# Editing a nanobody against exodeoxyribonuclease 7 small subunit

The target was exodeoxyribonuclease 7 small subunit from a Gemmatimonadota bacterium.

Target sequence: MADDEIQNNVTLEERLARLNEIVRNLEEDTIDLEVALELFEEGIQHVRGAQSILNNAELRVKELVGSNEDLEVQQLKDDS

Starting nanobody, numbered sequentially along the chain: EVQLVESGGGLVQAGGSLRLSCVASGIRVSVSTLAWYRQPPGNERDWVATIMYNKIKYADSVKGRFTVSRDNAKNTLYLQMNSLEPEDTATYYCWDERKEIWGQGTLVTVSS

A model of the two together, with the target as the first chain:
Amino acid sequence: MADDEIQNNVTLEERLARLNEIVRNLEEDTIDLEVALELFEEGIQHVRGAQSILNNAELRVKELVGSNEDLEVQQLKDDS
Amino acid sequence: EVQLVESGGGLVQAGGSLRLSCVASGIRVSVSTLAWYRQPPGNERDWVATIMYNKIKYADSVKGRFTVSRDNAKNTLYLQMNSLEPEDTATYYCWDERKEIWGQGTLVTVSS
Repeated sequence: MADDEIQNNVTLEERLARLNEIVRNLEEDTIDLEVALELFEEGIQHVRGAQSILNNAELRVKELVGSNEDLEVQQLKDDS
Repeated sequence: EVQLVESGGGLVQAGGSLRLSCVASGIRVSVSTLAWYRQPPGNERDWVATIMYNKIKYADSVKGRFTVSRDNAKNTLYLQMNSLEPEDTATYYCWDERKEIWGQGTLVTVSS
């Protein structure tokens, strides 16, 4: 199995929504320390997951821009 | 070192039930994004379910029949499989997102 892209079906929007919820919970004055540490660890994981999604999207954009750049150059040659 | 060890697979009749376990070490299940996958014989691994904190998502093919849960004290992820069908025959794997680690898998065979 190719391991370079494992789909766990969690979207960027879902990760960001959960991060917002975590931040709200961490801002509560009465939060228990043990709960806060678990939320913080979860938050770090979602930041890393969001970063991974964004990195993969950047790579896909670079591939498309390179392909589009080749296509645009080729179109200019054909028109002239 | 992170390890995931699946267990609970076996031979079961169609309509039956099994509960799979994934015992984790080196990660904390309570705060991990974890997933179950399965690989039918001769096919690619298919996504089954994901747990992200208190959100659980299921593949359409298992919705209503499979349930994911965890026991944080035992650091264990579970997959309860009910109303099993021959098409559920596969090796089942748990997967940890952060470390990108697979377990060794546990074979489930559903006979008609």

All structures and binding outcomes here were computed by a structure prediction model, and none was measured experimentally.

## Round 1: T50D and K55Y

In the binder's CDR2, Thr50 hydrogen-bonded to the backbone of target Asn8, and Lys55 formed a salt bridge with target Glu14. Predicted affinity was essentially unchanged, so the starting design remained the running best. Asp50 bonded to the backbone of target Asn9 instead, while Tyr55 only grazed the target. The salt bridge seemed dispensable, unless Asp50 offset its loss.

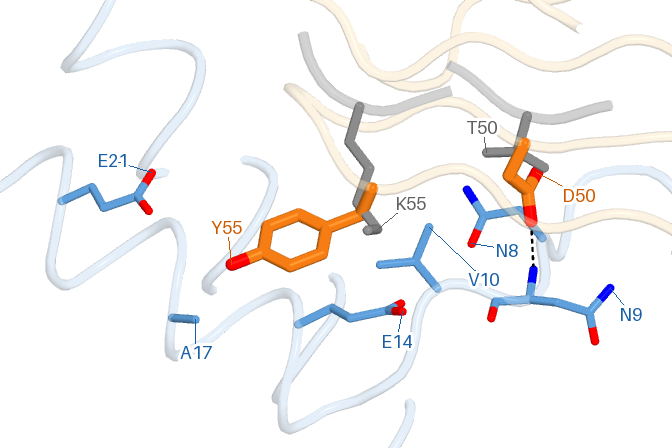
T50D and K55Y near target Asn8, Asn9 and Glu14, with old side chains gray, new ones orange and target residues blue. In every panel, a dashed line is a polar contact in that particular model; the discussion ignores those that don't recur across predictions.

## Round 2: Y53R and K57S

Also in CDR2, Tyr53 packed against target Arg18 and Glu42, while Lys57 bonded to the target's Asn9 backbone and paired with its Glu14. The variant was predicted to bind more weakly and was dropped. It had no reliable pose, but Arg53 might have been repelled by Arg18, and Ser57 was probably too short to replace lysine's contacts.

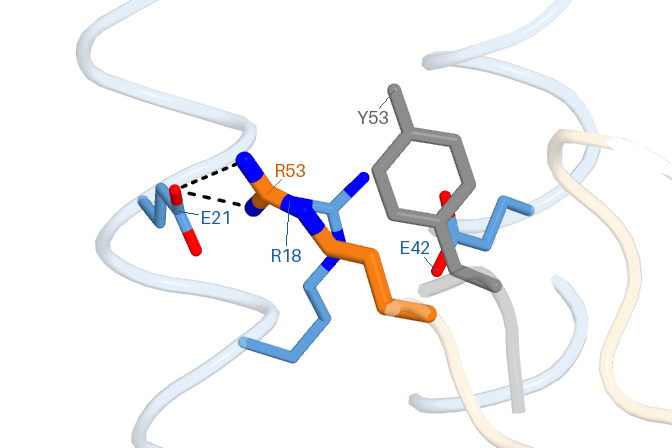
Y53R beside target Arg18, Glu21 and Glu42.

## Round 3: R28Y and E97Q

Arg28 in CDR1 formed a salt bridge with target Glu41. Glu97 in CDR3 formed one with target Arg15 and hydrogen-bonded to target Asn8. These edits were computed to be unfavorable and were discarded. The model could not place the binder confidently. Both edits removed a complementary charge, and either could have been responsible.

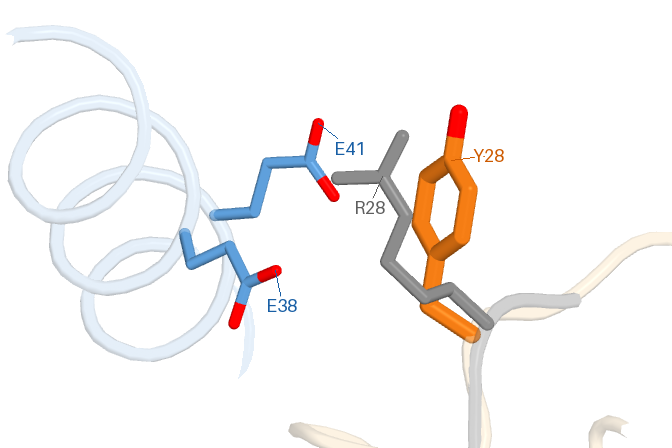
R28Y laid onto the earlier pose, near target Glu38 and Glu41.

## Round 4: T50S

Binder Thr50 lay against target Asn8 and bonded to its backbone. Serine left predicted affinity about level and was not adopted. Ser50 kept the hydrogen bond but lost the packing, suggesting that threonine's methyl group contributed little.

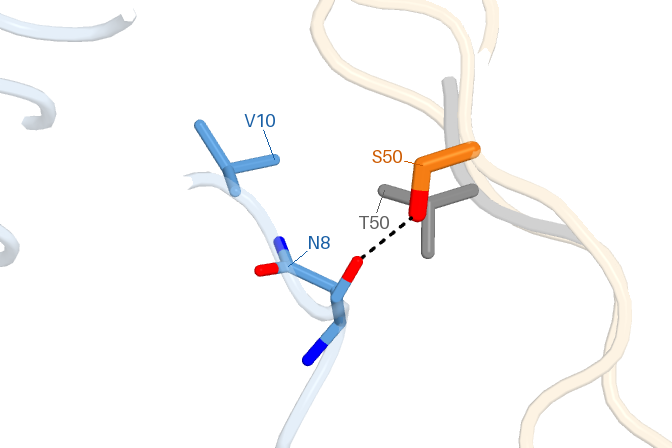
T50S beside target Asn8 and Val10.

## Round 5: V31K and W95M

Val31 in CDR1 rested on target Glu38, Glu41 and Glu42, and Trp95 in CDR3 covered target Ile6 and Asn8. The pair was predicted to diminish binding and was set aside. No dependable pose emerged. Although lysine complemented the glutamates in charge, it may have fitted poorly, or methionine may have been an inadequate substitute for the broad tryptophan ring.

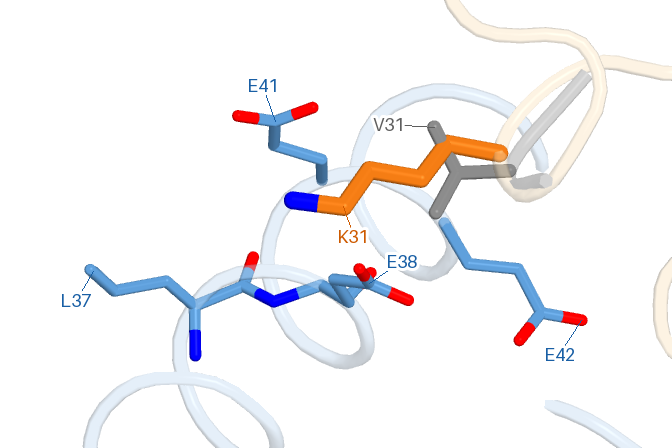
V31K laid onto the earlier pose, near target Glu38, Glu41 and Glu42.

## Round 6: V31E

This edit changed only binder Val31, amid the same target glutamates. Predicted affinity was lower, and valine stayed. The pose was uncertain, but repulsion between the new carboxylate and that acidic patch was a likely cause.

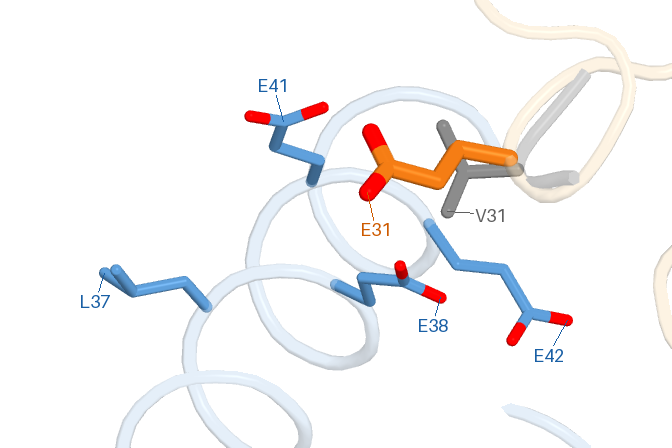
V31E laid onto the earlier pose, near target Glu38, Glu41 and Glu42.

## Round 7: R28H and T50A

Binder Arg28 paired with target Glu41, and binder Thr50 bonded to the target's Asn8 backbone. The combination was computed to be unfavorable and was not kept. Without a trustworthy pose, the cause remained open, though alanine lacked the hydrogen-bonding side chain shared by threonine, serine and aspartate.

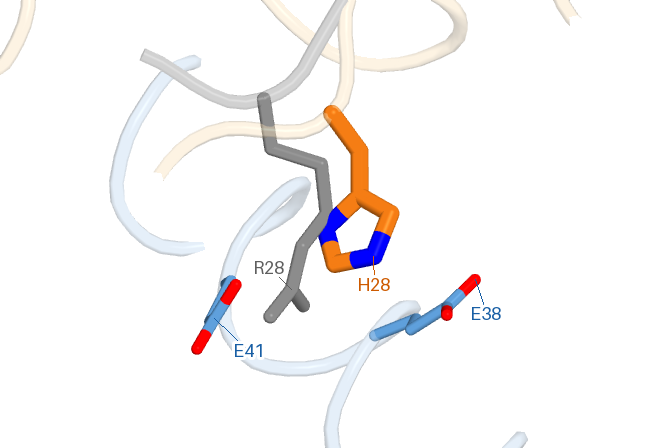
R28H near target Glu38 and Glu41.

## Round 8: Y53S and W95I

Binder Tyr53 packed against target Arg18 and Glu42, and binder Trp95 against target Ile6 and Asn8. With both replaced, the nanobody was predicted to bind more weakly, leaving the running best unchanged. Its placement was unresolved. Trading large aromatic rings for smaller side chains plausibly removed useful packing surface.

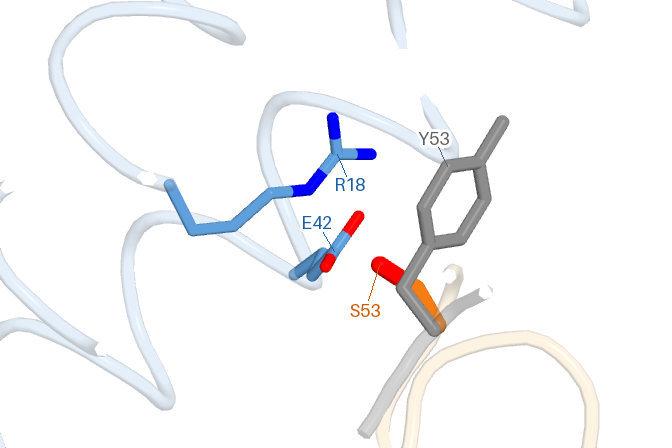
Y53S laid onto the earlier pose, near target Arg18 and Glu42.

## Round 9: R28H and V31I

In CDR1, Arg28 paired with target Glu41, while Val31 touched target Glu38, Glu41 and Glu42. Together the edits were predicted to boost binding, and this variant became the running best.

His28 packed against target Glu38 and hydrogen-bonded to it. Ile31 lay against target Glu38 and Leu39 and made a backbone hydrogen bond to target Arg18. Nearby, binder Thr33 exchanged its bond to target Gln45 for bonds to Glu42 and His46. The loop seemed to have found a better seat on the helical surface. Since R28H had also appeared in round 7, its effect may have depended on the accompanying edit.

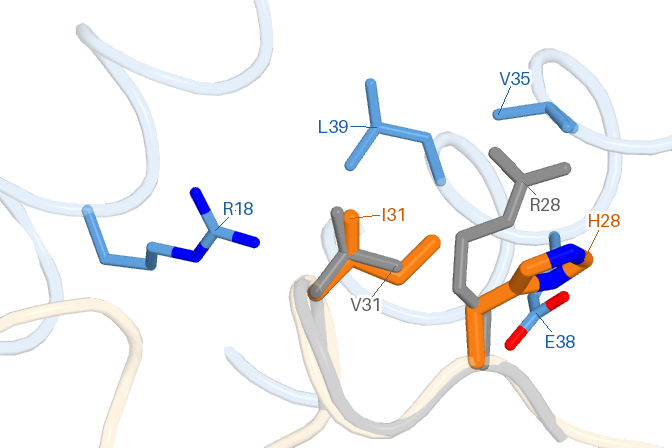
R28H and V31I near target Arg18, Glu38 and Leu39, with the old binder laid onto the new pose.

## Round 10: M52I and K57Y

Binder Met52 nestled among target Val10, Glu14, Arg18 and His46. Binder Lys57 bonded to the target's Asn9 backbone and formed a salt bridge with its Glu14. Predicted affinity was higher, and both edits were carried forward.

Ile52 kept methionine's partners, and Tyr57 packed against target Asn9, Val10 and Glu14. Binder Ile31 gained contact with target Glu42, although binder Thr50 let go of Asn8. A less flexible side chain at 52 and a broad ring at 57 may have outweighed the lost polar contacts, but their contributions could not be separated.

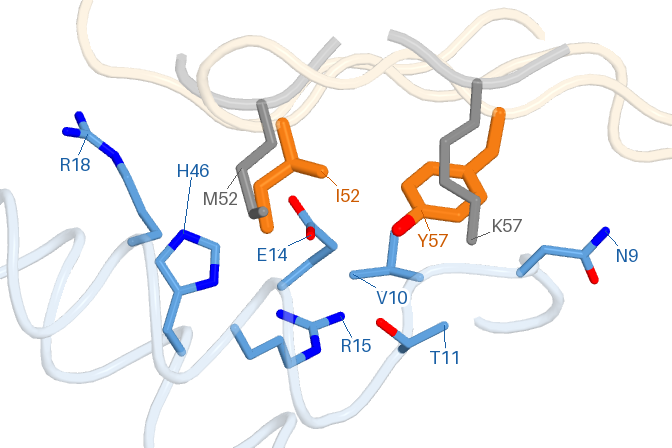
M52I and K57Y among target Asn9, Val10, Glu14, Arg18 and His46.

## Round 11: K55T

In the running best, binder Lys55 touched target Glu14 but no longer formed a salt bridge. The threonine variant was predicted to bind more tightly and became the new running best.

Thr55 both packed against Glu14 and hydrogen-bonded to it. Binder Thr50 recovered its contacts with target Asn8, and binder Tyr57 gained a hydrogen bond to target Thr11. A short hydroxyl-bearing side chain probably suited this spot better than a long, mobile lysine and helped neighboring residues settle.

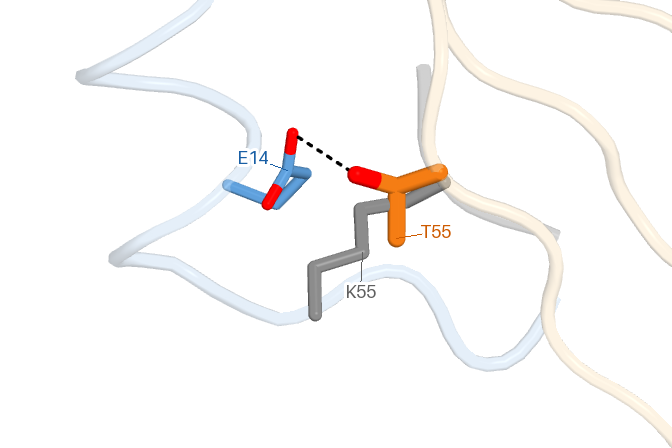
K55T beside target Glu14.

## Round 12: I27L and Y57P

Ile27 in CDR1 merely brushed target Glu38, while binder Tyr57 packed against target Val10 and Thr11 and bonded to the latter. Predicted binding was about the same, and neither edit was retained. Leu27 stayed peripheral, Pro57 made little contact, and binder Thr55 lost its hydrogen bond to target Glu14. Binder Thr33 gained packing on target His46, but the contacts did not readily explain why the losses were tolerated.

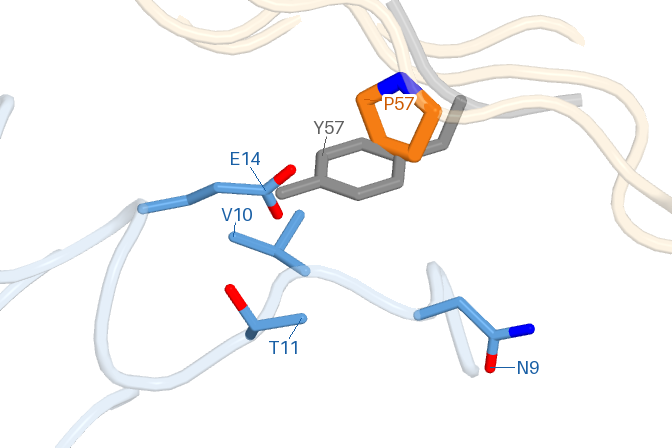
Y57P near target Asn9, Val10, Thr11 and Glu14.

## Round 13: I52V and R98S

Binder Ile52 contacted target Val10, Glu14, Arg18 and His46. Arg98 in CDR3, which had started near the like charge of target Arg48, now formed salt bridges with target Glu38, Glu41 and Glu42. Predicted affinity was far lower, and the edits were rejected.

Val52 no longer reached His46, and Ser98 only touched Glu41. Binder Tyr37 and Thr50 also lost their bonds to the target's backbone. Removing the positive charge from the acidic patch was a likely cause, though the shorter side chain at 52 may have contributed.

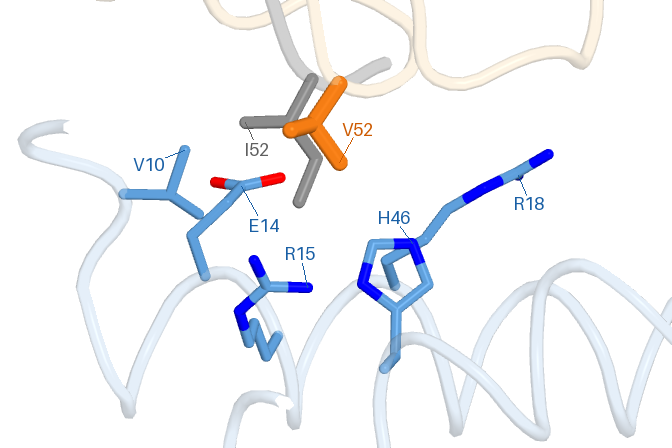
I52V among target Val10, Glu14, Arg18 and His46.

## Round 14: H28R and T55I

Binder His28 hydrogen-bonded to target Glu38, and binder Thr55 to target Glu14. These edits were computed to be strongly unfavorable, so the running best stood. No convincing pose was found. Isoleucine lacked threonine's hydroxyl, and arginine may no longer have fitted the reseated CDR1.

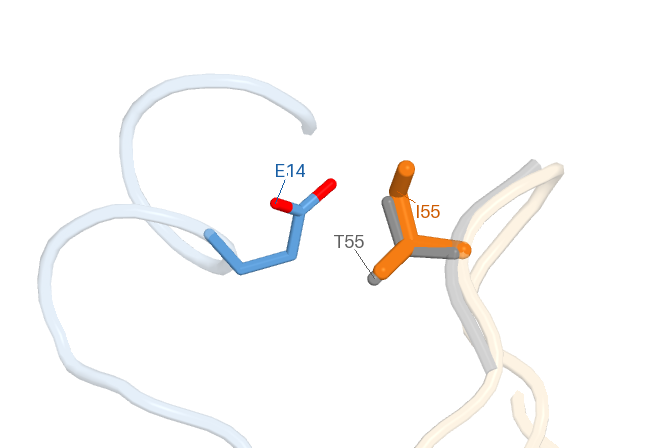
T55I laid onto the earlier pose, beside target Glu14.

## Round 15: I31V and R98Y

Binder Ile31 packed against target Glu38, Leu39 and Glu42, while binder Arg98 paired with the glutamate cluster. The substitutions were predicted to diminish binding sharply and were abandoned.

The pose shifted: Val31 only skimmed target Gln45, Tyr98 lay against target Arg48, and binder His28 lost Glu38 altogether. As in round 13, a large predicted loss accompanied removal of Arg98, suggesting that it anchored the pose, although it was never changed alone.

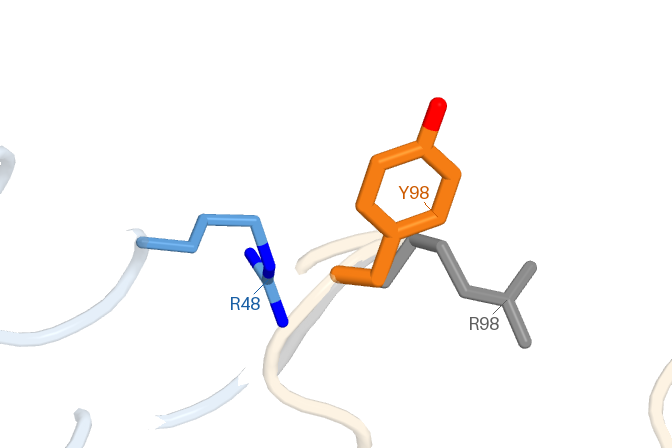
R98Y near target Arg48, with the old binder laid onto the new pose.

## Round 16: I52E and E97R

Binder Ile52 sat among target Val10, Glu14, Arg18 and His46. Binder Glu97 bonded to target Asn8 and paired with target Arg15. The variant was predicted to bind much more weakly and was not kept. Its pose was unreliable, but Glu52 would probably have buried a charge beside Glu14, and Arg97 would have turned attraction to Arg15 into repulsion.

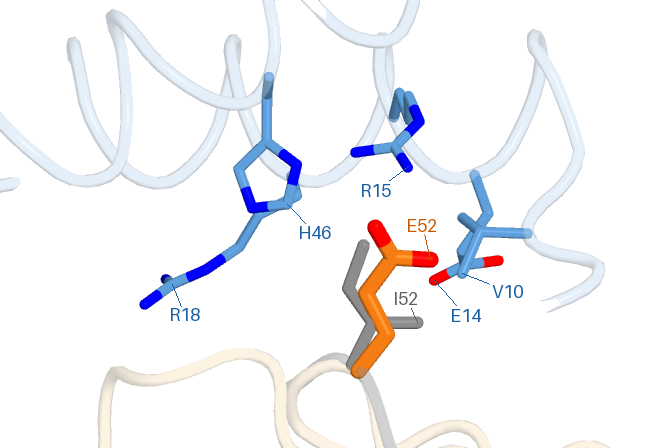
I52E laid onto the earlier pose, among target Val10, Glu14, Arg18 and His46.

## The overall best design

The best design came from round 11 and carried R28H, V31I, M52I, K55T and K57Y. Its predicted affinity was far higher than the starting design's, with moderate confidence in the modelled interface.

Final sequence: EVQLVESGGGLVQAGGSLRLSCVASGIHVSISTLAWYRQPPGNERDWVATIIYNTIYYADSVKGRFTVSRDNAKNTLYLQMNSLEPEDTATYYCWDERKEIWGQGTLVTVSS

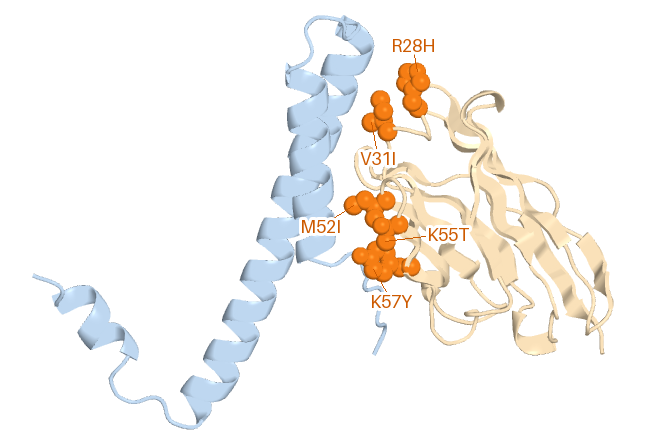
The final complex, with the target pale blue, the binder pale orange and side chains that differ from the start as orange spheres.

## What the predictions favored against this target

At the target's acidic patch of Glu38, Glu41 and Glu42, the predictions favored a positive binder Arg98, alongside hydrogen-bonding His28 and Thr33 and hydrophobic Ile31. Around target Val10, Glu14 and Arg18, they favored nonpolar Ile52, aromatic Tyr53 and a small hydrogen-bond donor, Thr55. Binder Glu97 supplied the negative charge opposite target Arg15.

The target's N-terminal loop was held by binder Tyr37, Trp47 and Trp95, with a polar side chain at 50 bonding to its backbone. Binder positions 27 and 57 appeared more permissive.

The clearest edit to avoid was glutamate at binder position 31. On the evidence of paired edits only, the predictions also disfavored shrinking or charging Ile52, replacing the rings at 53 and 95, making 55 purely hydrophobic, and removing or reversing the charges at 97 and 98.